# Fitting an antibody to a DUF1330 protein

How can a binder cover exposed hydrocarbon while also satisfying nearby charges and backbone groups? That is the problem at this site on a DUF1330 domain-containing protein from Gordonia sp., where a helix lies beside a strand.

Target: MELCCLIWATQGNAEGATEYEDEVLALLPDYGGEVVARAIGPGLDDMPHETQFLRLPDQQSLDAYLGDPRRLELNDQREELIERTIVYPVRVTGHR

Starting antibody Fv: VH: EVQLVESGGGLVQPGGSLRLSCAASGFIFDDSAAHWVRQAPGKGLEWVAATDLEDGSTTYADSVKGRFTISADTSKNTAYLQMNSLRAEDTAVYYCARTWGASMPFFAYWGQGTLVTVSS VL: DIQMTQSPSSLSASVGDRVTITCRASQSIDFRLAWYQQKPGKAPKLLIYSAILENSGVPSRFSGSRSGTDFTLTISSLQPEDFATYYCQQSYSPITFGQGTKVEIK

Backbone model:
Amino acid sequence: MELCCLIWATQGNAEGATEYEDEVLALLPDYGGEVVARAIGPGLDDMPHETQFLRLPDQQSLDAYLGDPRRLELNDQREELIERTIVYPVRVTGHR
Amino acid sequence: EVQLVESGGGLVQPGGSLRLSCAASGFIFDDSAAHWVRQAPGKGLEWVAATDLEDGSTTYADSVKGRFTISADTSKNTAYLQMNSLRAEDTAVYYCARTWGASMPFFAYWGQGTLVTVSS
Amino acid sequence: DIQMTQSPSSLSASVGDRVTITCRASQSIDFRLAWYQQKPGKAPKLLIYSAILENSGVPSRFSGSRSGTDFTLTISSLQPEDFATYYCQQSYSPITFGQGTKVEIK
Repeated sequence: MELCCLIWATQGNAEGATEYEDEVLALLPDYGGEVVARAIGPGLDDMPHETQFLRLPDQQSLDAYLGDPRRLELNDQREELIERTIVYPVRVTGHR
Repeated sequence: EVQLVESGGGLVQPGGSLRLSCAASGFIFDDSAAHWVRQAPGKGLEWVAATDLEDGSTTYADSVKGRFTISADTSKNTAYLQMNSLRAEDTAVYYCARTWGASMPFFAYWGQGTLVTVSS
Repeated sequence: DIQMTQSPSSLSASVGDRVTITCRASQSIDFRLAWYQQKPGKAPKLLIYSAILENSGVPSRFSGSRSGTDFTLTISSLQPEDFATYYCQQSYSPITFGQGTKVEIK
């Protein structure tokens, strides 16, 4: 399955939000997942700070990733740094 | 945009049969699943049946097993529910619903519903 | 089969209130839970899937959370358009729904 993730940082926390995302995205390979592409922008005019395209094998892998204790340990940081997240399934197609 | 349109509902006597259709249009993932979900008047939602559009496997609620058959014609983007041996408790609005993929059984798309009334 | 016990069955609240609705699964369902909003005469609309993931086009005031087999839908500041019935759904086969929670605005 392929997912699009849109992420808004809290005011003044763009760098911290990116560092938080670095940590949680690094866990994906343990569940057979990968970051297909990741775009980091300035977050202007209500645009998301990050747009991520993720790939995981199935819903079971997504469940396990969401429930990983290392993610749960970061919940307080997430609440401080992340204003909003939207996730929806996509089909990623390739052009360079 | 994705649209689902149910048809085939109506009034039928107990023991009778009806065939519901659900025509889909717009972009739908190739590995989606088609579902039927019903809602009796003034009651909650009850899942009825599913078919995986990729491998054709089917599942049913215990309340309809042996009486209802779900199928699909992917060339017409249409799912069907054949309902036999209908009972009064089958009276409901029948919704067609689609998932994003068979491994993501969350109903992202719904039709408007078609009413089935089973009454003497 | 997995039973979903939803509470409360109904509630009344004012615009601006924080509203919470809970579902409890009879056994572990991991994150395999969705929340739906249904307005009278309309089909349900997917709000939250995988217990905590917001669908696109859903207002940010809606959120989902999980603690073991207990799941919560929260509306942080109730709006007039949030008058509806809300259902949870677990996604193991056979799929089952909670009984619904009717939200009425005072």

H: and L: mark the binder's heavy and light chains, numbered sequentially rather than by an antibody scheme; unprefixed residues are the target's. Every structure and binding effect here is computed, not measured.

## The strand around Pro89

L:Asp30 sits against like-charged Asp63, while framework residue L:Tyr49 touches Val87 and hydrogen-bonds to the Val87 and Tyr88 backbone. What verdict would you give L:p.Asp30Ser with L:p.Tyr49Trp?

Very favourable: predicted binding rises sharply, and this becomes the running best. Serine only grazes Asp63; tryptophan keeps the Val87 bond and packs against Leu3, Leu62, Val87 and Pro89. Relieved repulsion and broader hydrophobic cover may both contribute.

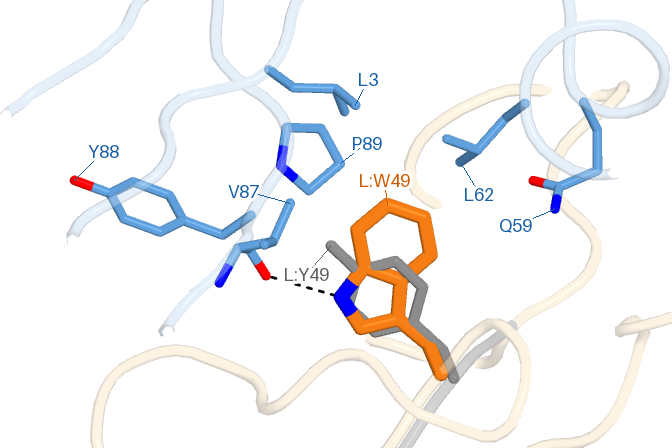
L:p.Tyr49Trp near Leu62, Val87 and Pro89, with the old side chain gray, the new orange and target residues blue. Throughout, dashed lines are the polar contacts of just the one model drawn; the description keeps to bonds found in a majority of the models.

In CDR-H3, neither H:Gly101 nor H:Ala108 makes lasting contact. Would H:p.Gly101Phe with H:p.Ala108Pro be a step backward?

No, a predicted step forward, and both swaps are kept. The new ring reaches Met1 and Pro89, plausibly covering bare hydrophobic surface. Proline stays clear of the target but might stiffen the loop.

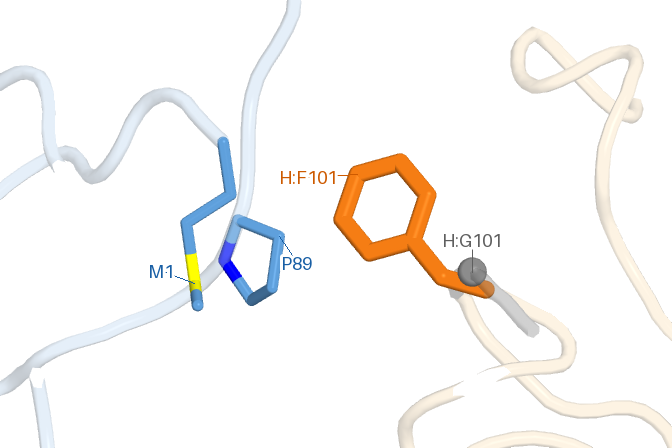
H:p.Gly101Phe beside Met1 and Pro89.

## The helix face and its surroundings

H:Phe29 in CDR-H1 rests on Pro89 and Val90, and L:Phe31 in CDR-L1 on Asp63, Leu66 and Gly67. What happens to affinity with H:p.Phe29Asn and L:p.Phe31Ile?

Predicted affinity falls steeply. No reliable binding arrangement emerges, so blaming the loss of either flat ring is only inference.

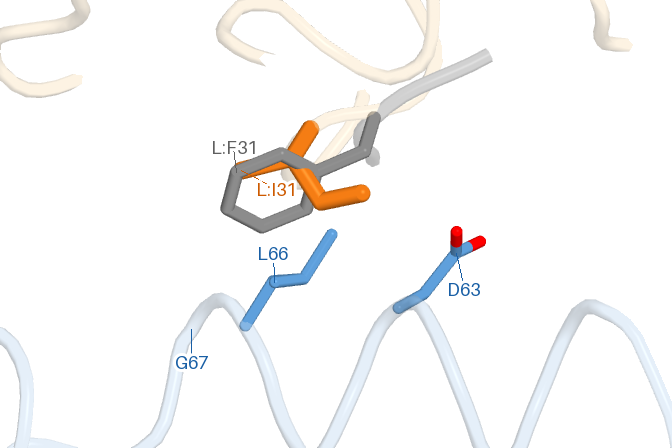
L:p.Phe31Ile by Asp63, Leu66 and Gly67.

H:Phe106 in CDR-H3 brushes Gln59; L:Trp49 covers Leu62, Val87 and Pro89. Where does H:p.Phe106Tyr with L:p.Trp49Tyr stand against the running best?

Far behind in predicted binding. H:Tyr106 hydrogen-bonds to Gln59, but L:Tyr49 keeps only the Val87 backbone bond. Lost packing probably outweighs the polar gain.

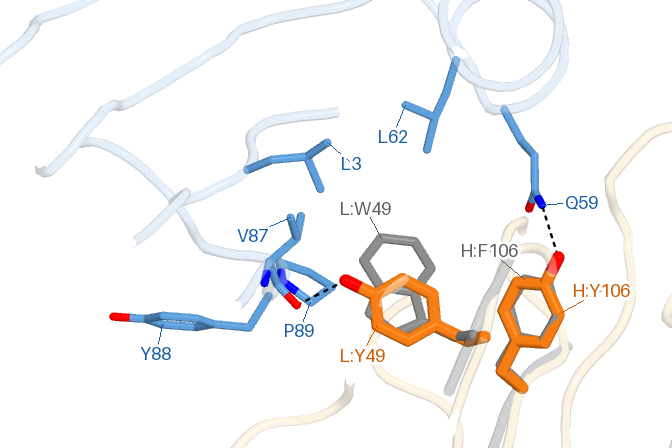
L:p.Trp49Tyr and H:p.Phe106Tyr among Gln59, Leu62, Val87 and Pro89.

L:Phe31 lies along the helix, and L:Leu53 in CDR-L2 spans Leu66 and Val87. Is a design with L:p.Phe31Gly and L:p.Leu53Glu worse at binding?

Yes, it is predicted to be much worse, and its placement is uncertain. Glycine removes a packing surface and glutamate brings charge to a greasy spot; either could be responsible.

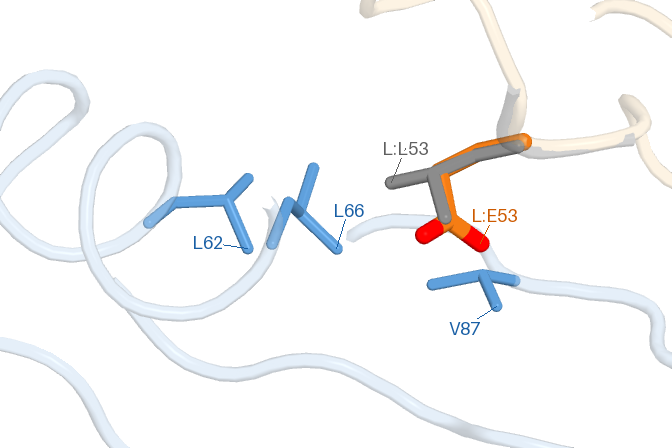
L:p.Leu53Glu overlaid on the earlier pose, near Leu66 and Val87.

L:Ser30 grazes Asp63, while L:Trp49 both packs on and hydrogen-bonds to the strand. How would you judge L:p.Ser30Arg with L:p.Trp49Leu?

Very unfavourable: expected binding drops heavily, with no dependable pose. Leucine lacks tryptophan's breadth and its hydrogen-bond donor, which may matter, though arginine could share the blame.

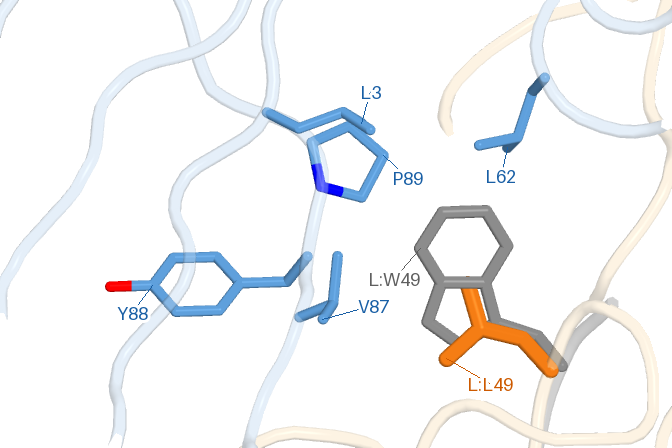
L:p.Trp49Leu overlaid on the earlier pose, near Leu62, Val87 and Pro89.

## From the Arg91 loop to Gln59

H:Phe29 covers Pro89 and Val90; H:Phe106 just reaches Gln59. Would H:p.Phe29Trp with H:p.Phe106Gln set the binder back?

Yes, modelled binding worsens. Tryptophan retains those contacts and adds Arg91, which also pairs with H:Asp31, while glutamine still brushes Gln59. The contacts do not explain the decline.

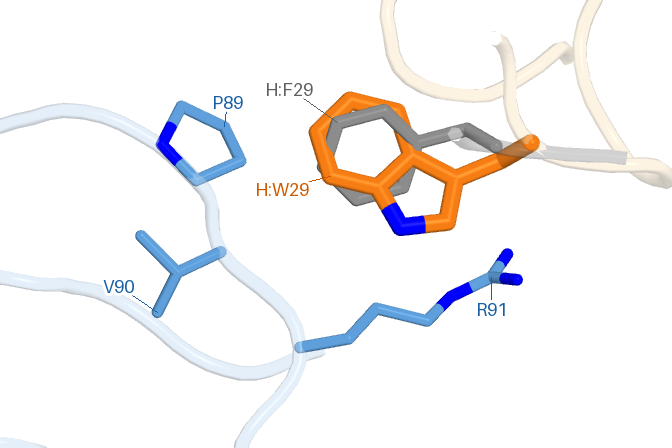
H:p.Phe29Trp beside Pro89, Val90 and Arg91.

H:Phe106 skims Gln59, and L:Leu53 bridges Leu66 and Val87. How does affinity respond to H:p.Phe106Leu with L:p.Leu53Ile?

Computed affinity falls a long way. H:Leu106 makes no lasting contact, L:Ile53 misses Leu66, and L:Trp49 slips off Pro89. Isoleucine branches nearer the backbone, which may spoil the fit between helix and strand.

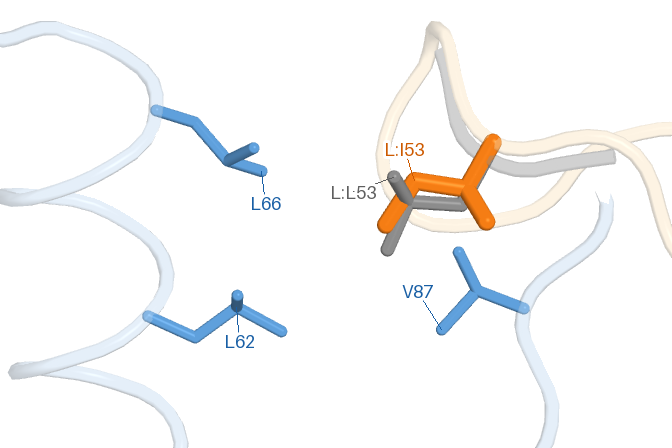
L:p.Leu53Ile among Leu62, Leu66 and Val87.

L:Ser30 sits at the edge of Asp63, and L:Trp49 lies over Leu62, Val87 and Pro89. Where would you place L:p.Ser30Arg with L:p.Trp49Val relative to the running best?

Far behind, by prediction. The binder shifts, neither new residue holds the target, and H:Met104 loses Met1 and Gln59. Valine is probably too small to anchor this pose.

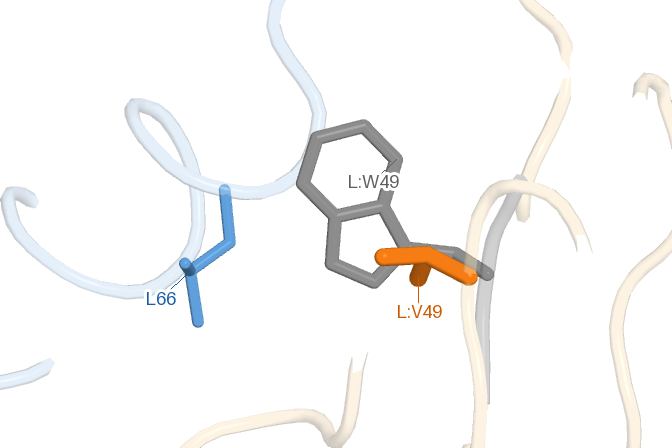
L:p.Trp49Val with the earlier binder overlaid on the new pose, showing Leu66.

H:Phe106 borders Gln59, while L:Arg32 packs against it and forms a salt bridge with Asp63. Do H:p.Phe106Tyr and L:p.Arg32Lys make binding worse?

No, predicted binding is comparable, and the running best stays. Lysine keeps the salt bridge but leaves Gln59, which tyrosine now touches and hydrogen-bonds. This apparent trade also points to L:p.Trp49Tyr as the likelier culprit in the earlier H:Tyr106 design.

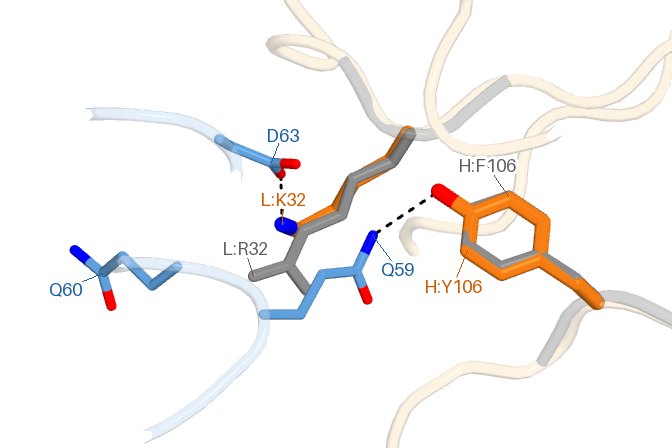
L:p.Arg32Lys and H:p.Phe106Tyr near Gln59, Gln60 and Asp63.

## The strand edge and the Leu66 patch

L:Leu53 touches Leu66 and Val87; L:Glu54 forms a salt bridge with Arg84 and a backbone hydrogen bond with Val87. What is your verdict on L:p.Leu53Met with L:p.Glu54Asn?

Strongly unfavourable for predicted binding. Methionine preserves the packing, but asparagine merely brushes Thr85, Ile86 and Val87, and the L:Val58 backbone bond to Arg84 disappears. Losing these polar links is the likelier cause.

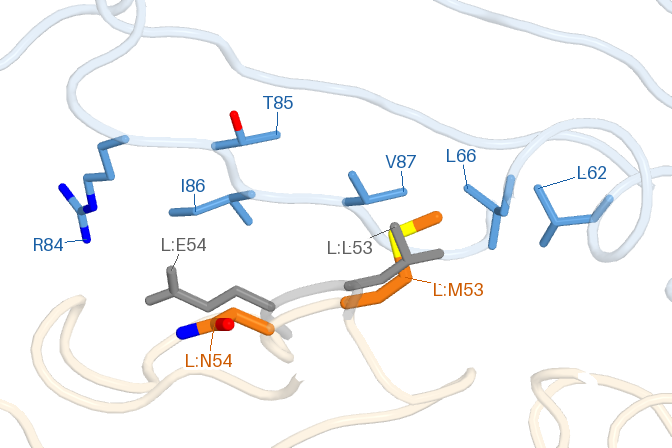
L:p.Leu53Met and L:p.Glu54Asn near Leu66, Arg84 and Val87.

H:Met104 in CDR-H3 contacts Met1 and Gln59, and L:Trp49 spans Leu62, Val87 and Pro89. Would H:p.Met104Phe with L:p.Trp49Tyr lose ground?

Yes, expected binding weakens. Tyrosine again keeps only the backbone bond. H:Phe104 adds Leu62 and H:Asp30 pairs with Arg91, perhaps explaining why this loss is smaller than in the previous L:Tyr49 design.

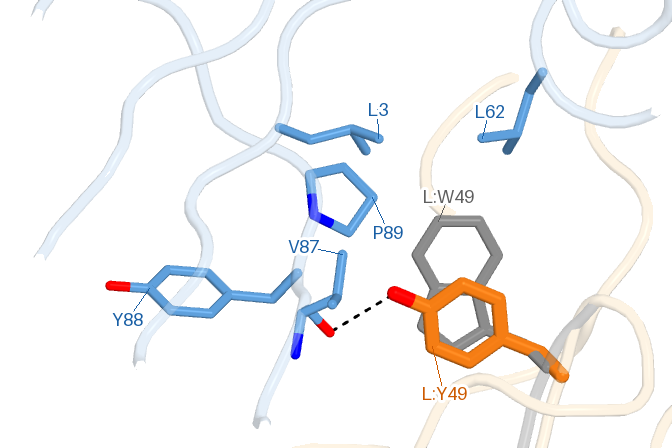
L:p.Trp49Tyr near Leu62, Val87 and Pro89.

L:Ser30 hardly meets Asp63, while L:Leu53 rests on Leu66 and Val87. What becomes of affinity with L:p.Ser30Ile and L:p.Leu53Ile?

It is predicted to fall sharply. L:Ile30 presses hydrocarbon against Asp63, and L:Ile53 again misses Leu66. L:Trp49 and L:Glu54 lose their Val87 bonds and the Arg84 salt bridge breaks, suggesting a disturbed fit along the strand.

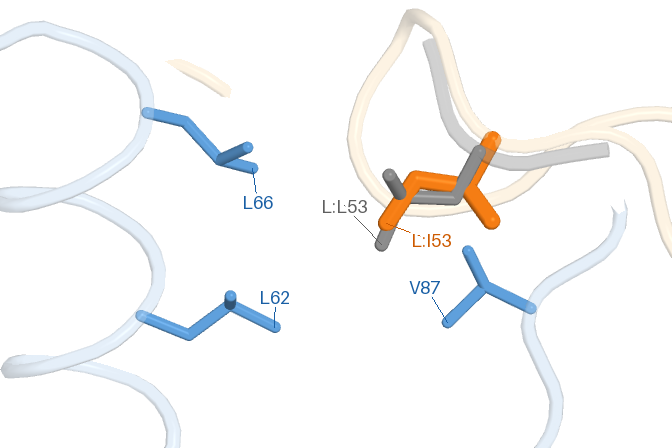
L:p.Leu53Ile beside Leu62, Leu66 and Val87.

H:Phe29 packs against Pro89 and Val90, and L:Phe31 against Asp63, Leu66 and Gly67. How does H:p.Phe29Leu with L:p.Phe31Arg compare with the running best?

It trails far behind in modelled binding. Leucine touches only Arg91; arginine loses Gly67 and forms no salt bridge with Asp63. Flat rings may suit these surfaces better, though the swaps cannot be separated.

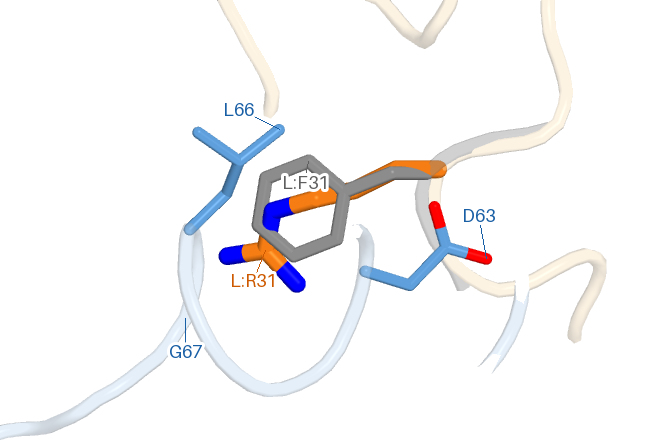
L:p.Phe31Arg by Asp63, Leu66 and Gly67.

## The patch around Met1

H:Phe101 covers Met1 and Pro89, and L:Ser30 skims Asp63. Is a design with H:p.Phe101Trp and L:p.Ser30Arg a worse binder?

Yes, the prediction is worse. Yet tryptophan adds Leu3 and arginine forms a salt bridge with Asp63, so the contacts leave the loss unexplained. The steeper falls of the other L:Arg30 designs probably owe much to losing L:Trp49.

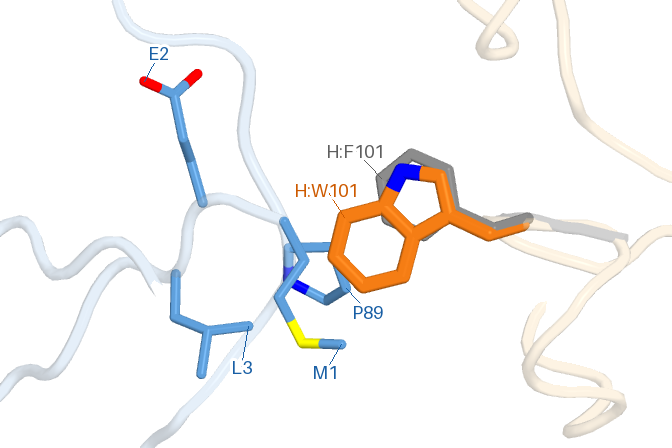
H:p.Phe101Trp near Met1, Leu3 and Pro89.

H:Met104 lies on Met1 and Gln59, while L:Asn55 in CDR-L2 brushes Ile86, Val87 and Tyr88. What verdict would you give H:p.Met104Ile with L:p.Asn55Leu?

Favourable: predicted binding rises, and both swaps are kept. Isoleucine trades Gln59 for Pro89, and the L:Leu55 backbone hydrogen-bonds to Arg84. H:Phe29 moves from Pro89 and Val90 to Arg91, H:Phe101 picks up Val90, H:Asp31 pairs with Arg91, and L:Trp49 leaves Leu62. Better hydrophobic matching and the added polar links may both help.

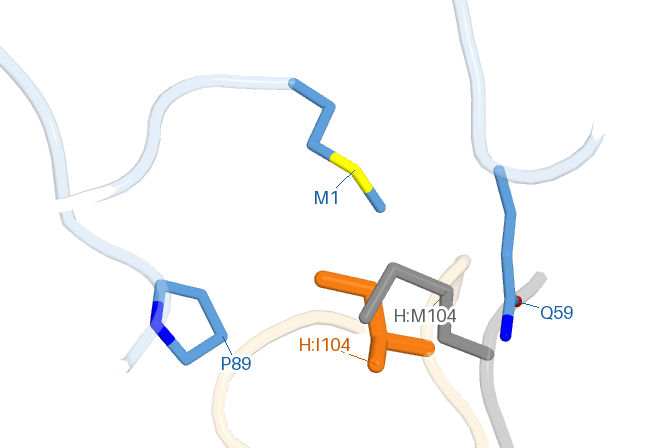
H:p.Met104Ile among Met1, Gln59 and Pro89.

## What this target asks of a binder

The overall best carries L:p.Asp30Ser, L:p.Tyr49Trp, L:p.Asn55Leu, H:p.Gly101Phe, H:p.Met104Ile and H:p.Ala108Pro. It has a confidently modelled interface and is predicted to bind far better than the start.

Its sequence: VH: EVQLVESGGGLVQPGGSLRLSCAASGFIFDDSAAHWVRQAPGKGLEWVAATDLEDGSTTYADSVKGRFTISADTSKNTAYLQMNSLRAEDTAVYYCARTWFASIPFFPYWGQGTLVTVSS VL: DIQMTQSPSSLSASVGDRVTITCRASQSISFRLAWYQQKPGKAPKLLIWSAILELSGVPSRFSGSRSGTDFTLTISSLQPEDFATYYCQQSYSPITFGQGTKVEIK

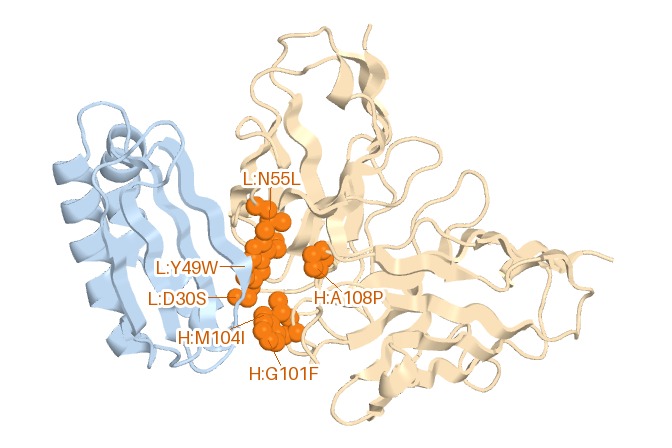
The final complex, with the target pale blue, the binder pale orange and side chains that differ from the start as orange spheres.

Because every design changes two residues, individual preferences remain inferences. The predictions favor broad hydrophobic cover from Val87 to Pro89 and over Met1, supplied by L:Trp49, H:Trp100, H:Phe101 and H:Ile104. On the helix they favor an aromatic ring at L:31, with leucine at L:53 linking Leu66 to Val87.

Around that core, they favor complementary charges: L:Glu54 for Arg84, H:Asp30 and H:Asp31 for Arg91, and arginine or possibly lysine at L:32 for Asp63, with small, neutral serine at L:30. Backbone hydrogen bonds to Arg84 and Val87 appear worth preserving, as does H:Phe29.

They disfavor shrinking L:Trp49, replacing L:Phe31 or L:Leu53, neutralizing L:Glu54, and putting an acid or a bulky side chain at L:30. An extra contact or salt bridge does not by itself ensure better predicted binding.